The surface covered by the binder on this target, a response regulatory domain-containing protein from Cyanobacteriota, has two main parts. Two target strands pair with the C-terminal strand of the 94-residue minibinder, one on each side, while a target helix and the short strand after it meet the binder's helical body. All structures and binding effects described here are computed predictions, not laboratory measurements.

Target sequence: MVVDDHESVLSGTVDILRKNYPRAEFITAINANNTLEQVTSLQPDLIVMDLSIPEGLGMNARPDNGIKLLKILMEKYPHLNIVVQSAHVRTLIRIRLDIDSHKGGFTIADKSLSTQEMLTRVDWALQGLTHTKDISRIHSGLEVKPEWLKVLTLAFEEGLQDKSIAEKMCISERMVRHYWSKLQDALNVYPEEGKNIRIQTEMQAREKGLID

Starting binder sequence: SRAERLEREARGVLMHILSGAALERLFRNYREAIRRGDRALSERYERAFEKAPELADEDGELSPPDEREILDEVARLLREANADARVRILVRSN

Structure prediction before any mutation:
Amino acid sequence: MVVDDHESVLSGTVDILRKNYPRAEFITAINANNTLEQVTSLQPDLIVMDLSIPEGLGMNARPDNGIKLLKILMEKYPHLNIVVQSAHVRTLIRIRLDIDSHKGGFTIADKSLSTQEMLTRVDWALQGLTHTKDISRIHSGLEVKPEWLKVLTLAFEEGLQDKSIAEKMCISERMVRHYWSKLQDALNVYPEEGKNIRIQTEMQAREKGLID
Amino acid sequence: SRAERLEREARGVLMHILSGAALERLFRNYREAIRRGDRALSERYERAFEKAPELADEDGELSPPDEREILDEVARLLREANADARVRILVRSN
Repeated sequence: MVVDDHESVLSGTVDILRKNYPRAEFITAINANNTLEQVTSLQPDLIVMDLSIPEGLGMNARPDNGIKLLKILMEKYPHLNIVVQSAHVRTLIRIRLDIDSHKGGFTIADKSLSTQEMLTRVDWALQGLTHTKDISRIHSGLEVKPEWLKVLTLAFEEGLQDKSIAEKMCISERMVRHYWSKLQDALNVYPEEGKNIRIQTEMQAREKGLID
Repeated sequence: SRAERLEREARGVLMHILSGAALERLFRNYREAIRRGDRALSERYERAFEKAPELADEDGELSPPDEREILDEVARLLREANADARVRILVRSN
């Protein structure tokens, strides 16, 4: 499946791979549920998948569906080799511990890579190698907009509450909450049972050097 | 032994960029090359195992271009060890 919409056509990816692996058998899947069915029945050596995929027929493609599928695949098939094609590598941070524990190959082929670079990442994963430094580089080179960083500074270095932050920045409280959401996405802070999300956000921001 | 020393030194670097399973397979293939007396192959493994710590910093980290070079050589070694395997690839790409 190749297109950005839910009506999938086999990607140029399949065509490129066929040329470079002429003796390989190729299987295609149209959504997350179909992918899981094919892995279960055919047990491929390698899966090449996008994160933004539909869960089932007629459903919208969302990166959350790819993340859920990856967690299932790594749990059930710990030796399966995996290549993730993604424009949004940061979403993989959410399952970083699972990726680090995976026994099969795991590489990332950002959609901006040249064909030859993509083929290199496929070959690495097929040989059982793991290359995930793209995830780690996101931690050290975060793309945090100045407005988001200002919210961090006002909250955690000056101790201001959202209302005071909004007044100081001359924006609405709704916009301050929007910036918190953006920060939490960028820092990969998500709701967890028993944890305070603002405290988690502070901990991650300090760990990554965004605040002292 | 020399083999054990090379593996320990290479592990200190390669553990940062390879899964444990890939590392153990790489070392198993190296020891098999030694057992068979395939010196051309065993020396290729040894060059890679010597090169990785030479390029790494004190923490065992490689710069991106050096990492790429080591990964390419390791992938080549692993691929050649499994050259005749039939492969089944599932593609789900948007």

All mutations are in the binder. Each design is compared with the baseline, the best design up to that point.

## Design 1: L71M/I89L

Binder L71, in helix 4, touches target W124 and H131, and I89, in the binder's strand, touches target Y21, A24, F26 and L46. L71M/I89L is level with the baseline by the score and is not kept. M71 adds target L129, while L89 gives up target Y21 and A24 but retains its backbone pairing. Both conservative changes appear tolerated, although opposite effects could cancel.

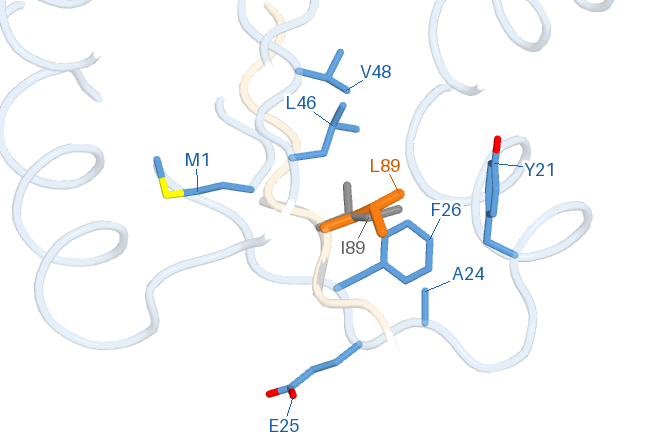
I89L among target Y21, A24, F26 and L46, with the old side chain gray, the new one orange and target residues blue. Dashes in these pictures mark polar contacts in a single prediction; the text follows the consensus of the predictions, so the two can differ.

## Design 2: R92A

R92A shortens a strand residue that lies against target M1, A29, I30, M49 and I53 and hydrogen-bonds to the I30 backbone. The design is far superior by the score and becomes the baseline. A92 contacts target T35 and M49 and still pairs with V48 and D50. Alanine probably avoids the cost of fitting a long, charged side chain into largely nonpolar surroundings.

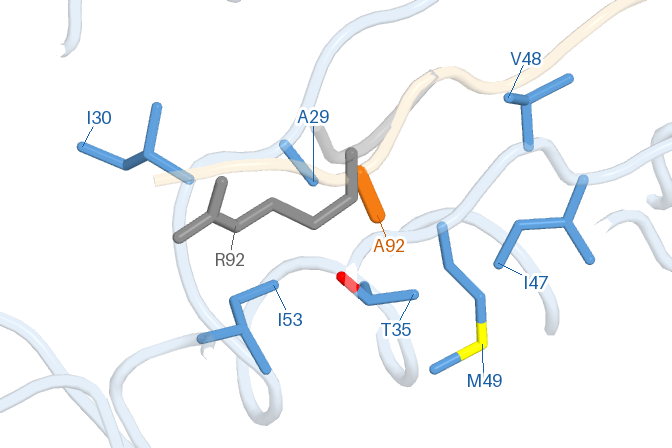
R92A beside target I30, T35, M49 and I53.

## Design 3: N94T

The binder's terminal N94, here changed to threonine, hydrogen-bonds to target H6 and touches P54. The score is essentially unchanged, and asparagine stays. T94 keeps these contacts and adds target I53, suggesting that either small polar residue serves.

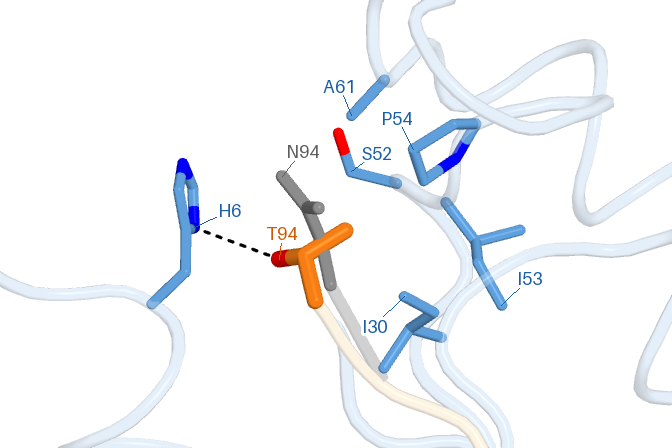
N94T near target H6, I53 and P54.

## Design 4: L78R/L90F

Binder L78, in helix 4, rests on target Q127, and strand residue L90 sits among target I27, T28, Q38, P44 and I47. By the score, L78R/L90F is far inferior. R78 gains a hydrogen bond to the target Q127 backbone as binder R25 loses one, and F90 additionally reaches target A29, T35 and V39. The ring may crowd a site suited to leucine, but neither mutation is tested alone.

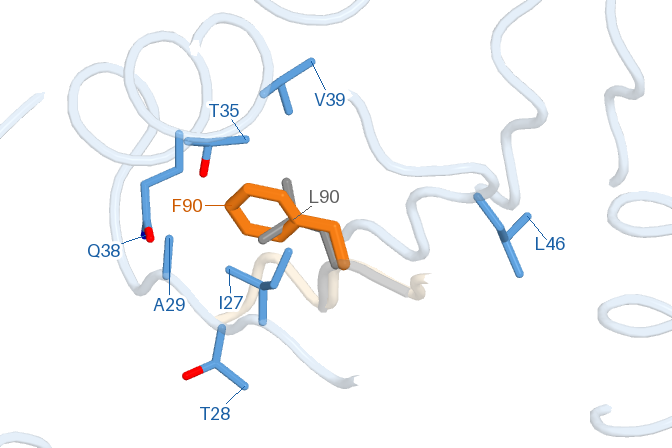
L90F among target I27, T35, Q38 and V39.

## Design 5: I89Y/L90M

I89Y/L90M alters both faces of the binder's strand, where I89 meets target Y21, A24, F26 and L46, and L90 meets the target patch around I27 and I47. The pair is far inferior by the score. No reliable binding arrangement is predicted. Tyrosine may be too bulky or polar here, although methionine could also contribute.

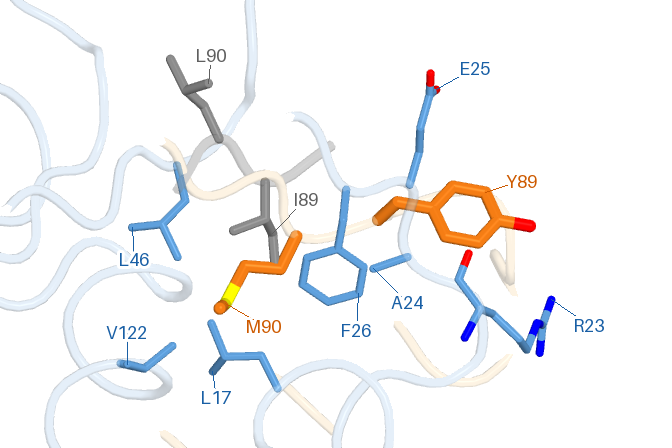
I89Y/L90M overlaid on the earlier pose, with target A24, F26 and L46.

## Design 6: L18K/A22I

Binder loop residue L18 contacts target L129, and A22, in helix 2, contacts target G128. L18K/A22I proves far inferior by the score, and the binder cannot be placed with confidence. A charge against the target's leucine, or extra bulk near its backbone, could be responsible.

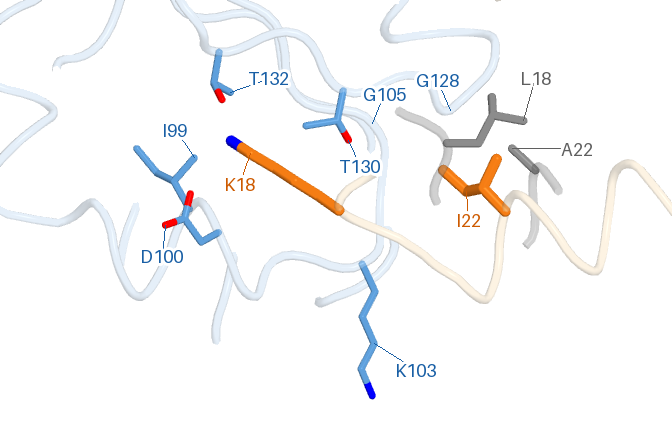
L18K/A22I overlaid on the earlier pose, with target K103, G128 and T130.

## Design 7: A75F

A75F enlarges a helix 4 residue that touches target L129. The result is far inferior to the baseline by the score. F75 meets target D123, W124 and Q127, but binder L71 loses its packing on target W124 and binder D72 its hydrogen bond to it. The ring seems to displace its neighbors from the tryptophan.

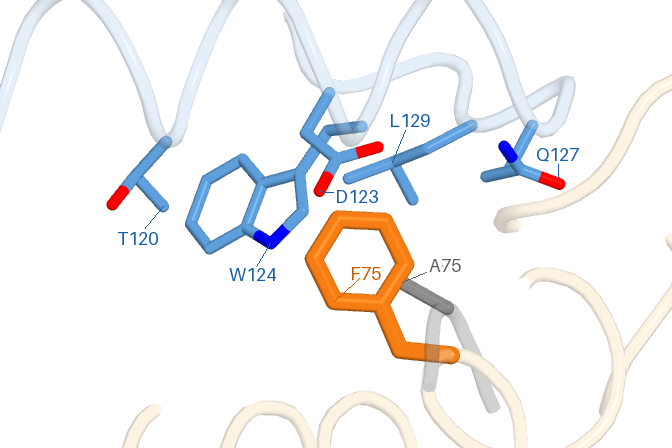
A75F beside target D123, W124, Q127 and L129.

## Design 8: S19L

Binder loop residue S19 touches target G104 and hydrogen-bonds to the target G128 backbone through both its backbone and its side chain. With leucine here, the design is far inferior by the score. L19 contacts only target T130. Leucine has no hydroxyl, and its bulk probably shifts the loop enough to break the backbone bond too.

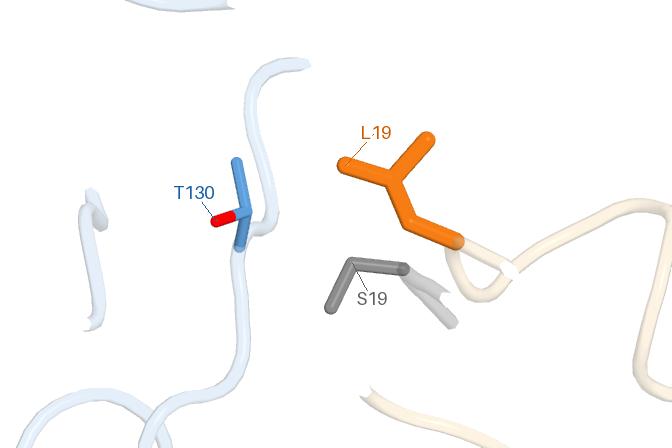
S19L beside target T130, with the old binder overlaid on the new pose.

## Design 9: A92K

A92K replaces the strand alanine that contacts target T35 and M49. The score places it far inferior to the baseline. K92 reaches target A29, I30, M49 and I53, much as arginine does, and binder S19 loses contacts with target G104 and G128. Long, positive side chains appear to fit poorly, whether through size or charge.

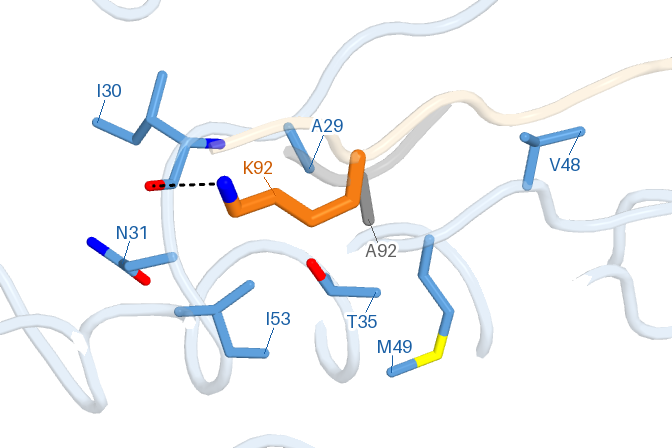
A92K among target A29, I30, M49 and I53.

## Design 10: I89M

I89M puts an unbranched side chain where isoleucine touches target Y21, A24, F26 and L46. This design is inferior by the score. M89 retains all but A24, and binder V87 loses target A24 and D45. Since leucine sheds contacts here without evident cost, methionine's flexibility or its effect on V87 may matter more.

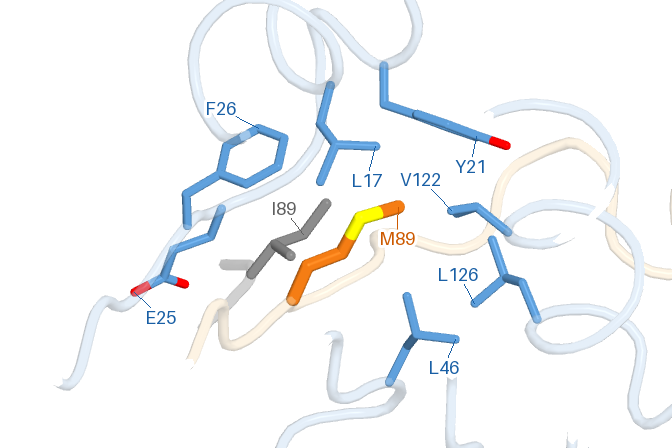
I89M among target Y21, F26 and L46.

## Design 11: D72S/L90S

Binder D72, in helix 4, hydrogen-bonds to target W124, while binder L90 contacts target I27, T28, Q38, P44 and I47. Serine at both positions is inferior by the score. S72 only grazes the tryptophan, and S90 keeps its backbone pairing but packs against just P44 and I47. Either the lost hydrogen bond or the thinner packing could explain the decline.

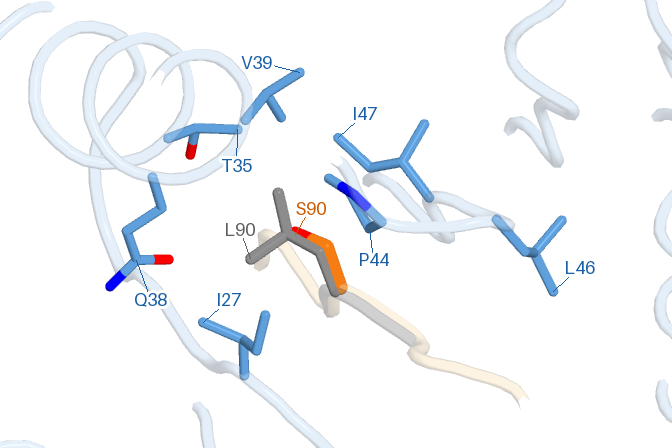
L90S among target I27, Q38, P44 and I47.

## Design 12: L18M

L18M changes the loop leucine that lies against target L129. It is superior by the score and joins R92A in the baseline. M18 keeps that contact, and binder V74 now touches target L129 as well. The flexible, nonpolar methionine may let the loop and helix 4 close around this leucine.

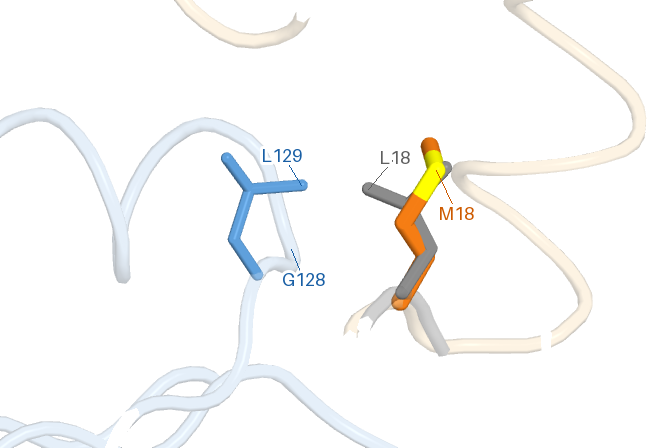
L18M beside target G128 and L129.

## Design 13: I89Q

I89Q introduces an amide where the strand isoleucine contacts nonpolar target residues, including F26 and L46. By the score it is far inferior, and the modelled complex is too uncertain to assign contacts. Burying a polar group without hydrogen-bond partners is a plausible cause.

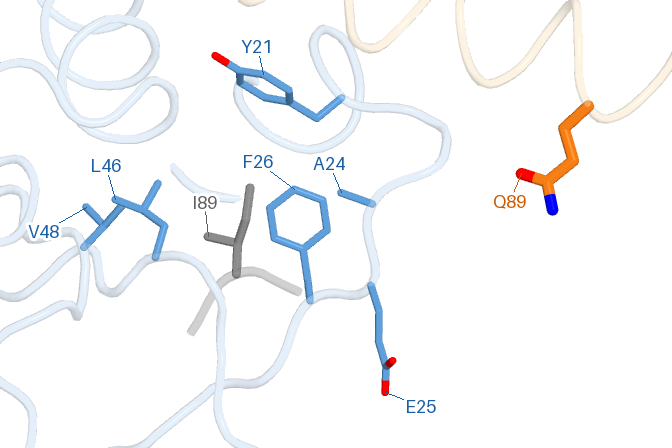
I89Q overlaid on the earlier pose, with target Y21, F26 and L46.

## Design 14: E61N/A83L

E61N/A83L affects two binder loop residues: E61 lies near the like-charged target E147, and A83 makes a backbone hydrogen bond to target R23. The design is comparable to the baseline by the score and is set aside. N61 has no persistent target contact, and L83 only brushes target R23. These positions may matter little, or relieved repulsion may offset the lost bond.

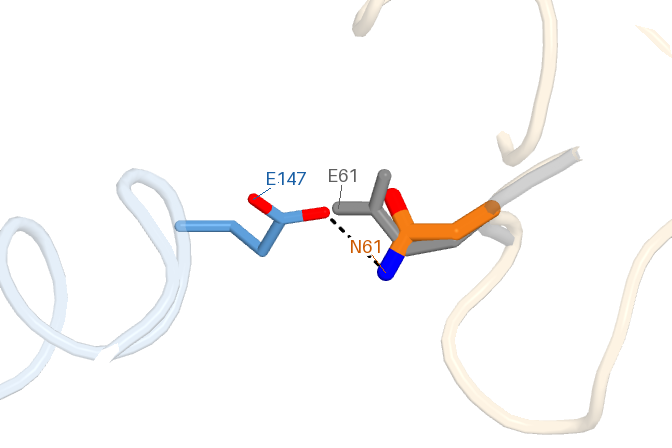
E61N near target E147, with the old binder overlaid on the new pose.

## Design 15: G20P/V87P

Binder G20, in helix 2, scarcely reaches target K103. Binder V87, just before the strand, touches target A24, D45 and L126 and pairs with the E25 backbone. G20P/V87P is superior by the score, and both mutations are carried forward. P20 now rests against target K103, and P87 preserves the valine's contacts. Proline may stiffen either segment in its bound shape, but the two contributions cannot be separated.

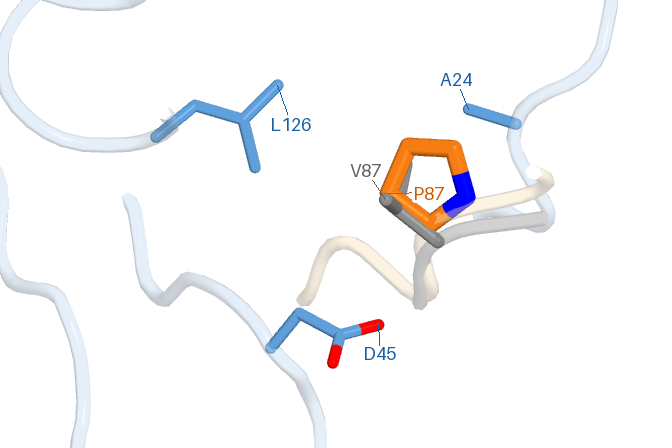
V87P beside target A24, D45 and L126, with the old binder overlaid on the new pose.

## Design 16: N94G

N94G removes the terminal side chain, which touches target H6 and P54. The score hardly moves, and the baseline stands. G94 only skims target I30, I53 and P54, so this side chain probably contributes little.

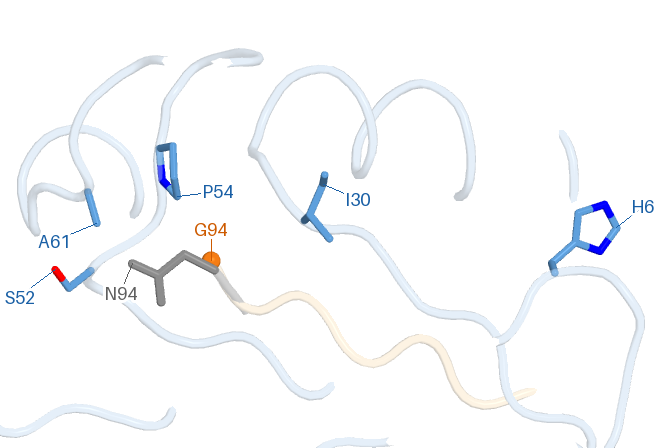
N94G near target H6, I30 and P54.

## Final design and interface preferences

The best design overall is design 15, which carries L18M/G20P/V87P/R92A. It is far superior to the starting binder by the score, and its interface is predicted with confidence.

Final binder sequence: SRAERLEREARGVLMHIMSPAALERLFRNYREAIRRGDRALSERYERAFEKAPELADEDGELSPPDEREILDEVARLLREANADARPRILVASN

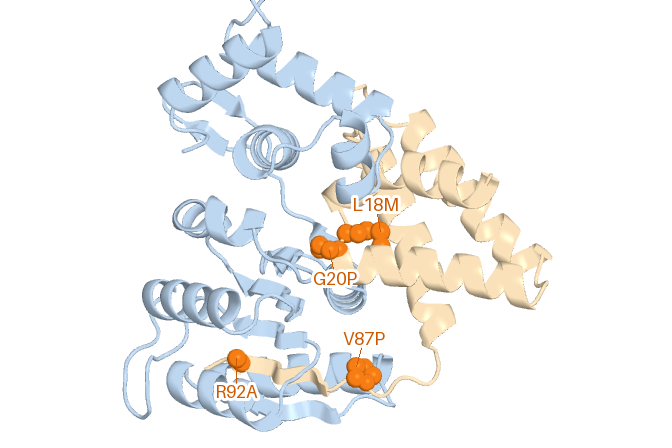
The final complex, with the target pale blue, the binder pale orange and side chains that differ from the start as orange spheres.

The predictions favor a binder whose residues 87 to 93 pair by backbone hydrogen bonds with target E25 to A29 and D45 to D50. Binder position 89 does best with a branched aliphatic residue, isoleucine or perhaps leucine, and worse with methionine or especially glutamine. Leucine remains preferred at 90, although its replacements are tested only alongside other mutations. Position 92 strongly favors alanine over arginine or lysine, whereas 94 tolerates threonine or glycine.

In the helical body, the predictions favor nonpolar side chains around target L129, namely methionine at binder position 18 together with L71 and V74. They also favor keeping serine at 19 to bond with target G128, and a small residue at 75 that leaves target W124 available to binder L71 and D72. Prolines at 20 and 87 are favored as a pair. The main things to avoid are polar or charged groups in the nonpolar sites and bulk at 19 or 75, where new contacts displace existing ones and predicted binding suffers.